Mutating a minibinder against a PadR family regulator

The target is a PadR family transcriptional regulator from Lachnospiraceae: MAAHNLYKLDMLILHILSRHDCYGYEITQIINKYSNNTINTRVSSLYPILYRMIEHGYITDYEKIIKQKRKRVYYHLEPEGYDELNKMLMEYHALVAGIQSVLDYDGILLQKGENS

The starting binder, and first lead, is: HEDVEAVSREMFERGKRLLAERGEYSEEAVIQVMDELEAELEARGIPEPDMMDILGIVYRQLREVVQ

Backbone model:
């Protein structure tokens, strides 16, 4: 469908991490649940994004030991990631507002006398 | 019910081998190797919660190798 440019998964991940640190599977579960399953994230979609965010310095990762020596990786939003999130949110809101302006066009021609 | 720690060690050793076969020790190479490891874990039927724990650990280990 036509939804491929309406949002970036990066923005959703950064927002979630702005609320608290998360481990990878937790991020997928939050997105699925809070979008009422309209946005389904899979592991294969998530990790390339996380790796690029780490490379860019937007997030860091660290290990916790859970349940008798099992290791789990958590992600933490860094200041540069907050800046990127704010930029993405501004761009997203501007896009949504622009789309709405086009949807408000009522078919009245605003230019007169223009030569061909 | 695969042991997550054992699979993590196996995937780290395989990841090191894949880096050596590429002859490139860079962050981009690590990411590409991680794509291969993920495909292998998915093909083995590793449940997503376990796969994500494994991939997170192995990525950290391989990143250390290239630094």
């Amino acid at each position: 469908m036509a939804a491929h440019n309406l949002y970036k998964l990066d923005m959703l991940i950064l927002h979630i991490l702005s609320r608290h640190d998360c481990y990878g599977y937790e991020i997928t579960q939050i997105i699925n649940k809070y979008s009422n399953n309209t946005i389904n994230t899979r592991v294969s979609s998530l990790y390339p994004i996380l790796y690029r965010m780490i490379e860019h310095g937007y997030i860091t990762d660290y290990e916790k030991i859970i349940k008798q020596k099992r290791k789990r990786v958590y992600y933490h939003l860094e200041p540069e990631g907050y800046d990127e999130l704010n930029k993405m949110l501004m761009e997203y809101h501007a896009l949504v507002a622009g789309i709405q302006s086009v949807l408000d066009y009522d078919g009245i021609l605003l230019q007169k006398g223009e030569n061909s | 019910h695969e042991d997550v720690e054992a699979v993590s060690r196996e995937m780290f050793e395989r990841g090191k081998r894949l880096l050596a076969e590429r002859g490139e020790y860079s962050e981009e190479a690590v990411i590409q190797v991680m794509d291969e490891l993920e495909a292998e874990l998915e093909a083995r039927g590793i449940p997503e919660p376990d796969m994500m724990d494994i991939l997170g650990i192995v990525y950290r280990q391989l990143r250390e190798v290239v630094q």

Every structure and outcome here is a computed prediction, not a measurement.

Binder E5 grazes target K69, R70 and K71, while D53 salt-bridges target R70 and R72. Is E5→H with D53→Q worth synthesizing for tighter binding? No, predicted binding is far worse. The pose shifts, H5 has no steady contact, and Q53 only brushes target K71. Losing the salt bridges probably hurts, though neither mutation is tested alone.

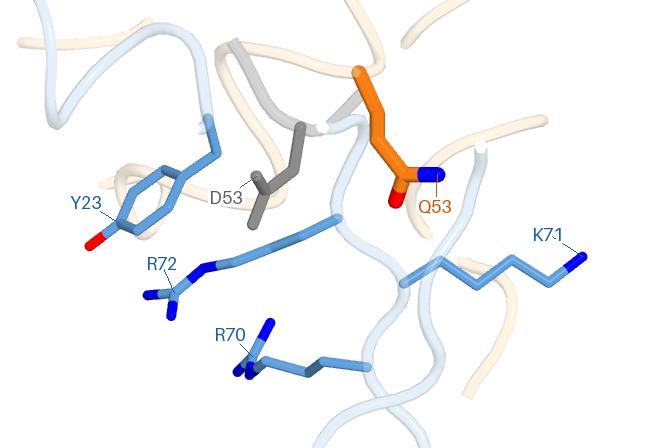
D53→Q beside target R70, K71 and R72, with the old side chain gray, the new one orange and target residues blue. Dashes in these pictures mark polar contacts in a single prediction; a bond that most other predictions lack is treated as absent in the text.

Binder G56 lies just within reach of target Y47, V73 and Y75. After G56→I, does predicted binding go down? Yes, it does. I56 meets both tyrosines, but the binder shifts and its M52 loses a backbone hydrogen bond to target Y47, suggesting too little room for isoleucine.

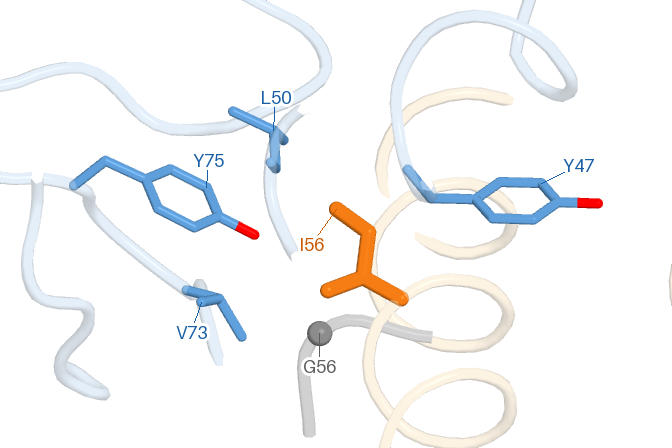
G56→I with target Y47, V73 and Y75.

Binder Y59 rests against target Y51. Weaker or stronger with Y59→E? Far weaker, the prediction says. Glutamate hardly reaches Y51, and its charge likely suits this aromatic surface poorly.

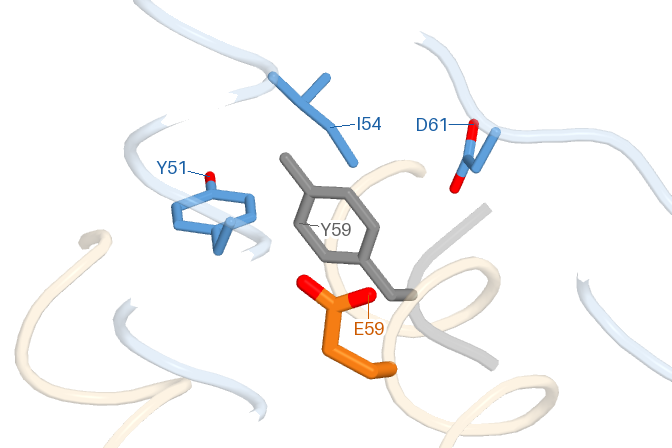
Y59→E with target Y51, I54 and D61.

Binder M52 nestles among target G24, Y25, T28, V43, L46 and Y47. Is M52→H worth making? Not here, as it is predicted to bind worse. Histidine adds hydrogen bonds to target Y25 and Y47 but loses T28 and L46, perhaps filling the pocket less well.

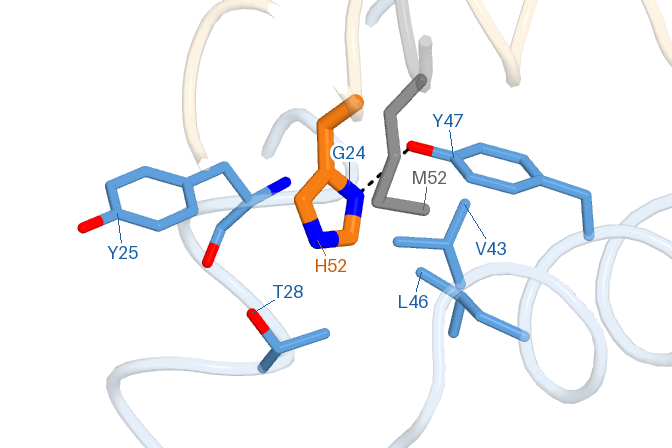
M52→H among target Y25, T28, L46 and Y47.

Binder L55 touches target Y47, and R60 salt-bridges target D61 and E63. Does L55→I with R60→W lower predicted binding? Yes. In a shifted pose, I55 keeps Y47, while W60 leaves the acidic strand for target Y51. The lost charge pairs are the likelier cause.

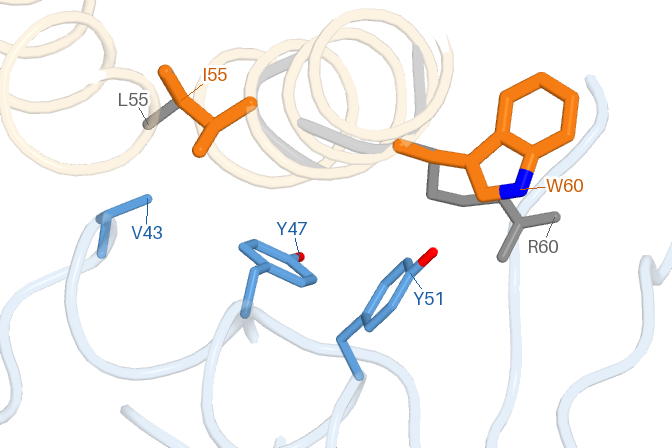
R60→W and L55→I near target V43, Y47 and Y51, with the old binder laid onto the new pose.

Binder I57 lies against target E63, K71 and V73, and R63 pairs with target D61. Weaker or stronger with I57→A and R63→Q? Weaker, as modelled. The binder moves, A57 makes no lasting contact, and Q63 touches target Y51. Both mutations plausibly loosen the hold on the target's strands.

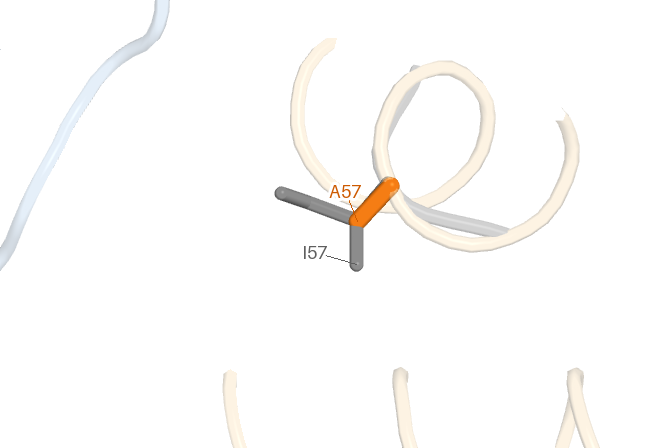
I57→A, with the old binder laid onto the new pose and no target residue close enough to draw.

Binder E5 skims target K69 through K71, and E48 contacts target Y25 and V43. Would E5→Y with E48→W repay synthesis? No, computed binding is far worse. Y5 hydrogen-bonds to the target backbone and W48 keeps both neighbors, although binder I57 loses target E63 and V73. The contacts leave so large a drop unexplained.

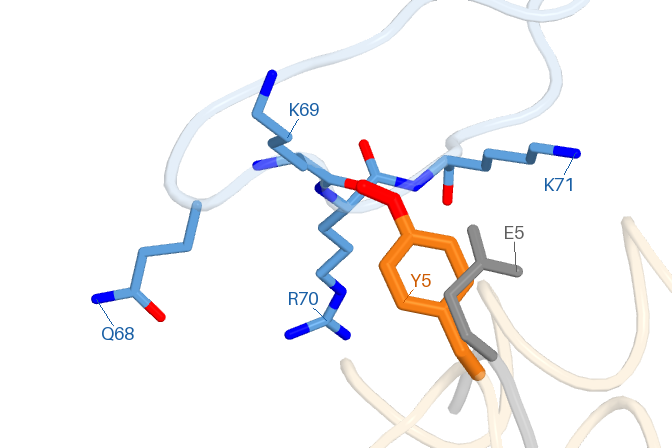
E5→Y beside target K69, R70 and K71.

Binder D53 pairs with target R70 and R72, and Y59 leans on target Y51. Does predicted binding fall after D53→T and Y59→R? Yes, sharply, and no reliable pose emerges. Removing one charge and adding another beside an aromatic ring could each contribute.

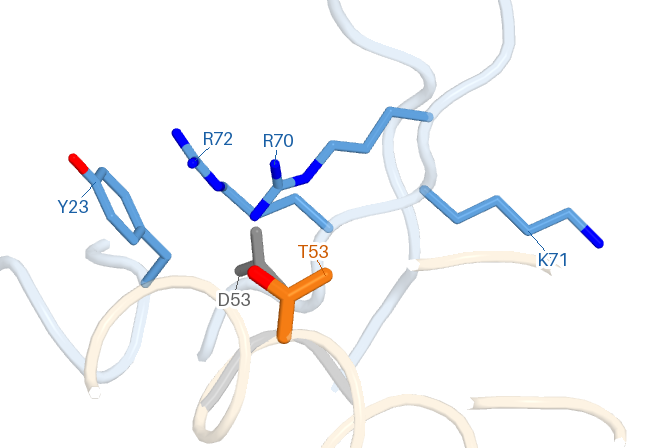
D53→T near target R70 and R72, with the variant laid onto the earlier design's pose.

Binder M51 touches target V43, and G56 sits near target Y47, V73 and Y75. Weaker or stronger with M51→D and G56→I? Predicted to be far weaker, with the binder's placement uncertain. G56→I was already unfavorable alone, and a charge against valine may compound it.

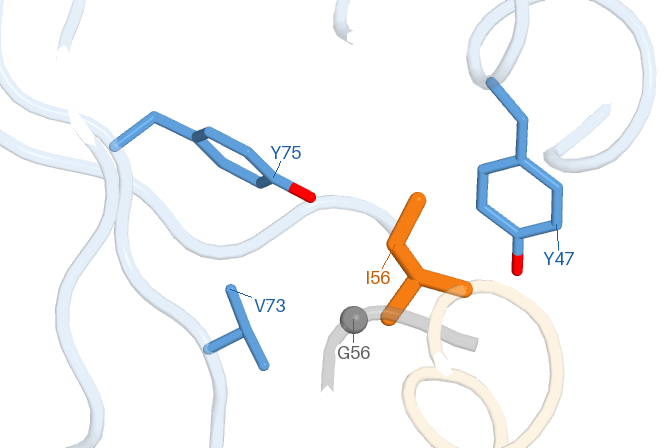
G56→I near target Y47, V73 and Y75.

Binder E42 has no steady target partner, while E48 meets target Y25 and V43. Is E42→W with E48→A worth ordering? No, it is expected to bind worse. W42 finds no partner either, A48 keeps only Y25, and binder I57 loses target E63 and V73. The reduced packing may be responsible.

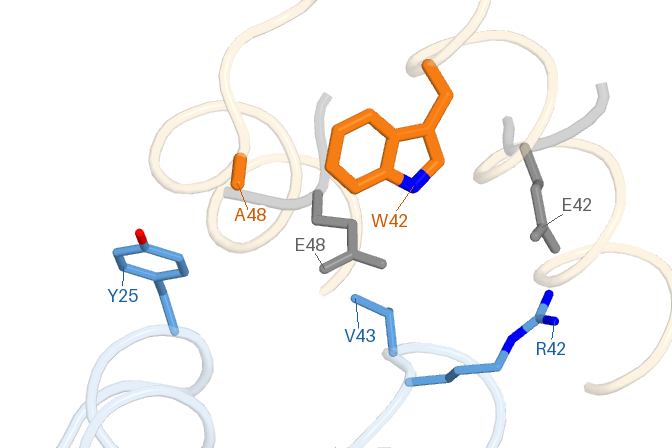
E48→A and E42→W with target Y25, R42 and V43.

Binder P49 touches target Y25, and I57 contacts target E63, K71 and V73. Does predicted binding drop with P49→E and I57→L? No, it rises, and this candidate becomes the current lead. L57 keeps the same neighbors, while E49 adds a hydrogen bond to target Y23 and a salt bridge to R72. Another acid suits this basic patch, though its contribution is not isolated.

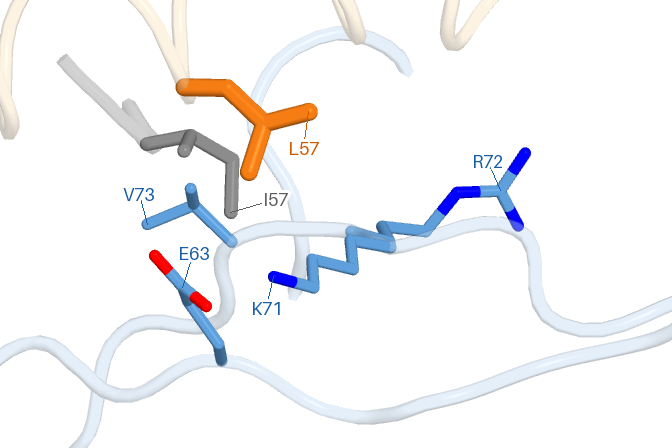
I57→L with target E63, K71 and V73.

In the current lead, M52 contacts target G24, Y25, T28, V43 and Y47. Weaker or stronger with M52→Q? Weaker, by prediction. Glutamine hydrogen-bonds to the backbone of Y25 but no longer packs against G24, T28 or Y47, which probably outweighs that gain.

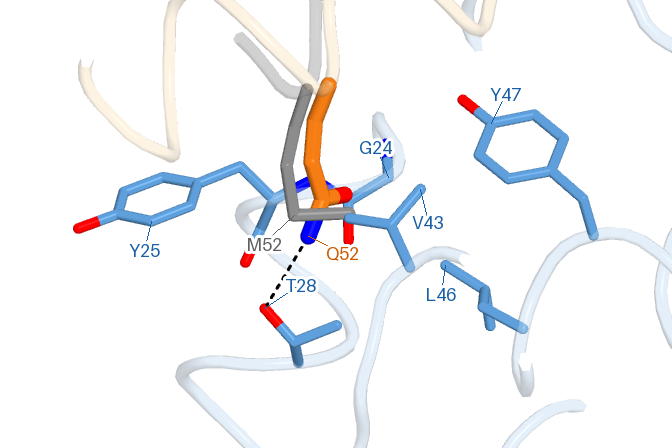
M52→Q among target G24, Y25, T28 and Y47.

Binder D53 bridges target R70 and R72, while R63 now engages target Y51 and E55. Is D53→G with R63→Y worth synthesizing? No, predicted binding is far worse, without a dependable pose. Both mutations remove charged partners for the target, and glycine may also destabilize the binder's helix.

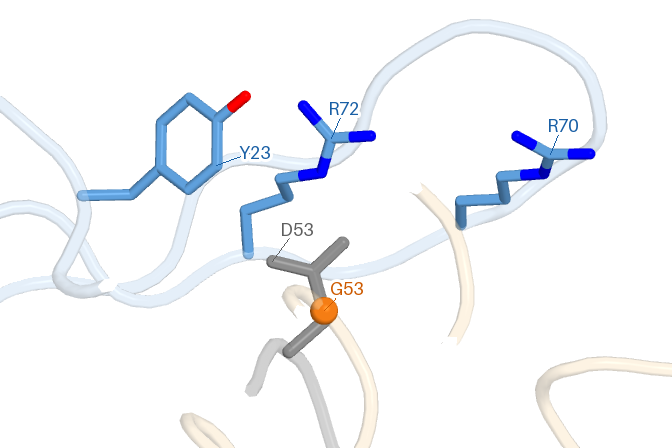
D53→G near target Y23, R70 and R72.

Binder Y59 now touches target Y47 and Y51. Does Y59→M reduce predicted binding? No, it improves, and M59 joins the current lead. Methionine keeps both tyrosines and reaches target L50. A flexible nonpolar chain seems to fit here better than a rigid ring or a charge.

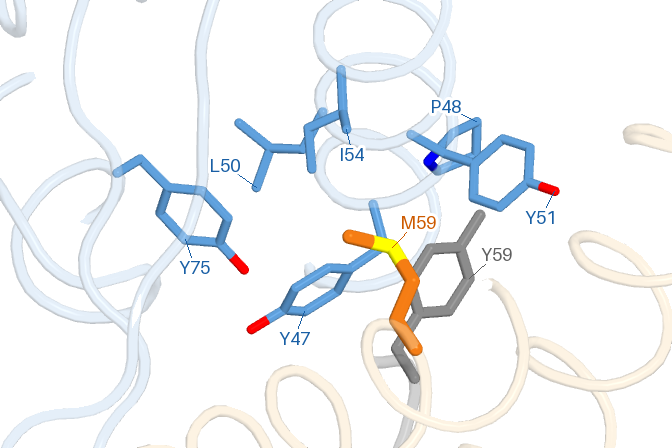
Y59→M with target Y47, L50 and Y51.

Binder E38 contacts target V43 and hydrogen-bonds to the backbone of S44, while R63 meets target Y51, I54 and D61. Weaker or stronger with E38→A and R63→M? Weaker, in the model. A38 touches only target Y47 and M63 only Y51, so the lost hydrogen bond and D61 salt bridge may both matter.

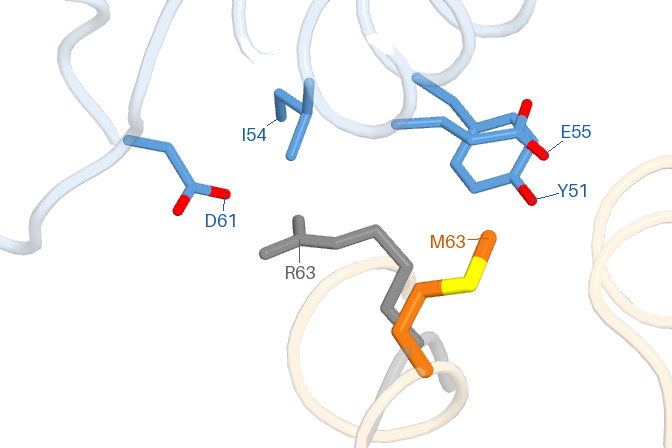
R63→M with target Y51, I54 and D61.

Binder D35 grazes target S44, and M52 occupies the pocket by target Y25 and Y47. Is D35→Q with M52→H worth making? Likely yes: predicted binding improves, and both enter the current lead. Q35 hydrogen-bonds to the backbone of S44 and touches target P48, while H52 hydrogen-bonds to Y25 and Y47. Since M52→H alone hurt the starting binder, the gain may come from Q35 or depend on the changed background.

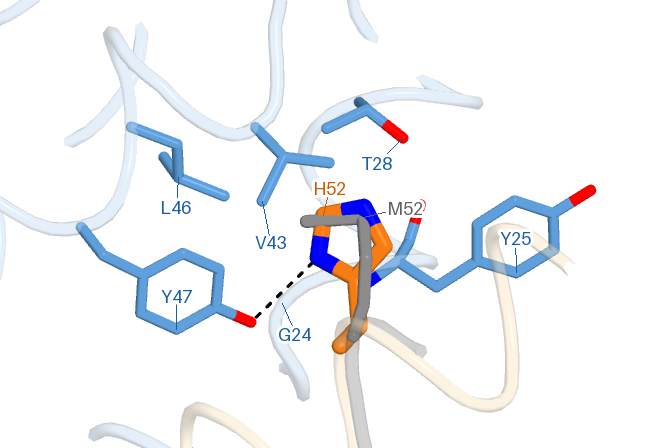
M52→H among target G24, Y25, V43 and Y47.

Binder I31 covers target P48, Y51 and R52, and R63 salt-bridges target D61. Does predicted binding decline with I31→K and R63→M? Yes. K31 keeps only P48, and M63 loses the bridge. Lysine is probably a poor substitute for nonpolar packing, especially near an arginine, but either mutation could be responsible.

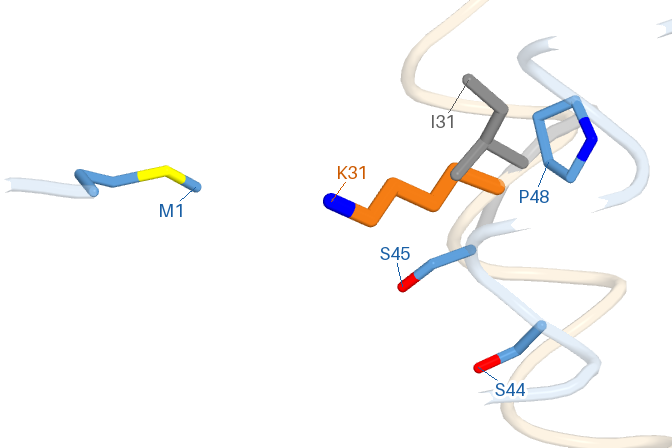
I31→K near target S44 and P48, with the old binder laid onto the new pose.

Binder L55 rests on target Y47. Weaker or stronger with L55→I? Neither: predicted binding is about level, so L55 stays. Isoleucine makes the same contact, suggesting that either shape fits.

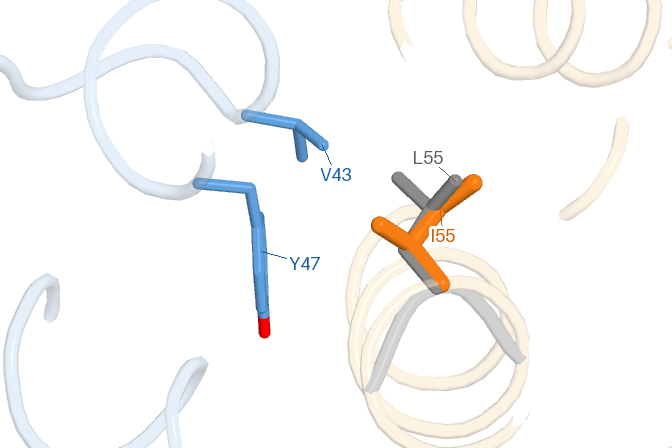
L55→I with target V43 and Y47.

The best design carries D35→Q, P49→E, M52→H, I57→L and Y59→M, and is predicted to bind far better than the start, with a confidently modelled interface: HEDVEAVSREMFERGKRLLAERGEYSEEAVIQVMQELEAELEARGIPEEDMHDILGLVMRQLREVVQ

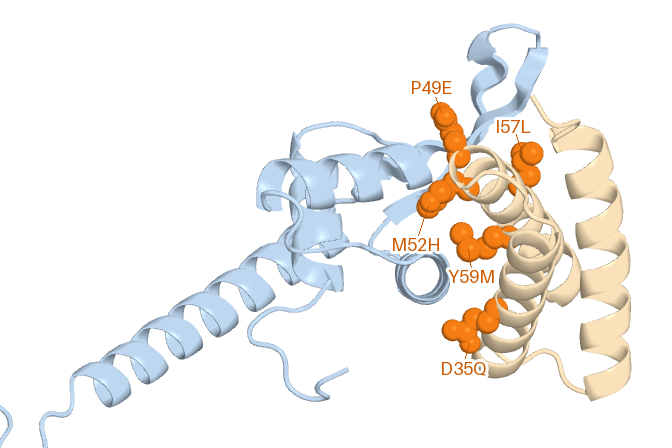
The final complex, with the target pale blue, the binder pale orange and side chains that differ from the start as orange spheres.

What does this target want from a binder? The predictions favor acids at binder positions 49, 50 and 53, facing target R70 and R72, and arginines at 60 and 63, facing target D61 and E63. Every candidate replacing D53, R60 or R63 fares worse, though always alongside another mutation.

Between these charged patches, the predictions favor nonpolar packing: methionine at binder 59 and isoleucine at 31 around target Y51, leucine or isoleucine at 55 against target Y47, and leucine at 57 against target V73. Binder 52 suits a side chain that packs against both target Y25 and Y47, either methionine or, in the later background with Q35, histidine. Binder Q35 and E38 cover target S44.

The predictions argue against bulk at binder 56, charge at 59, glutamine at 52 and giving up salt bridges. Extra hydrogen bonds alone do not guarantee better predicted binding.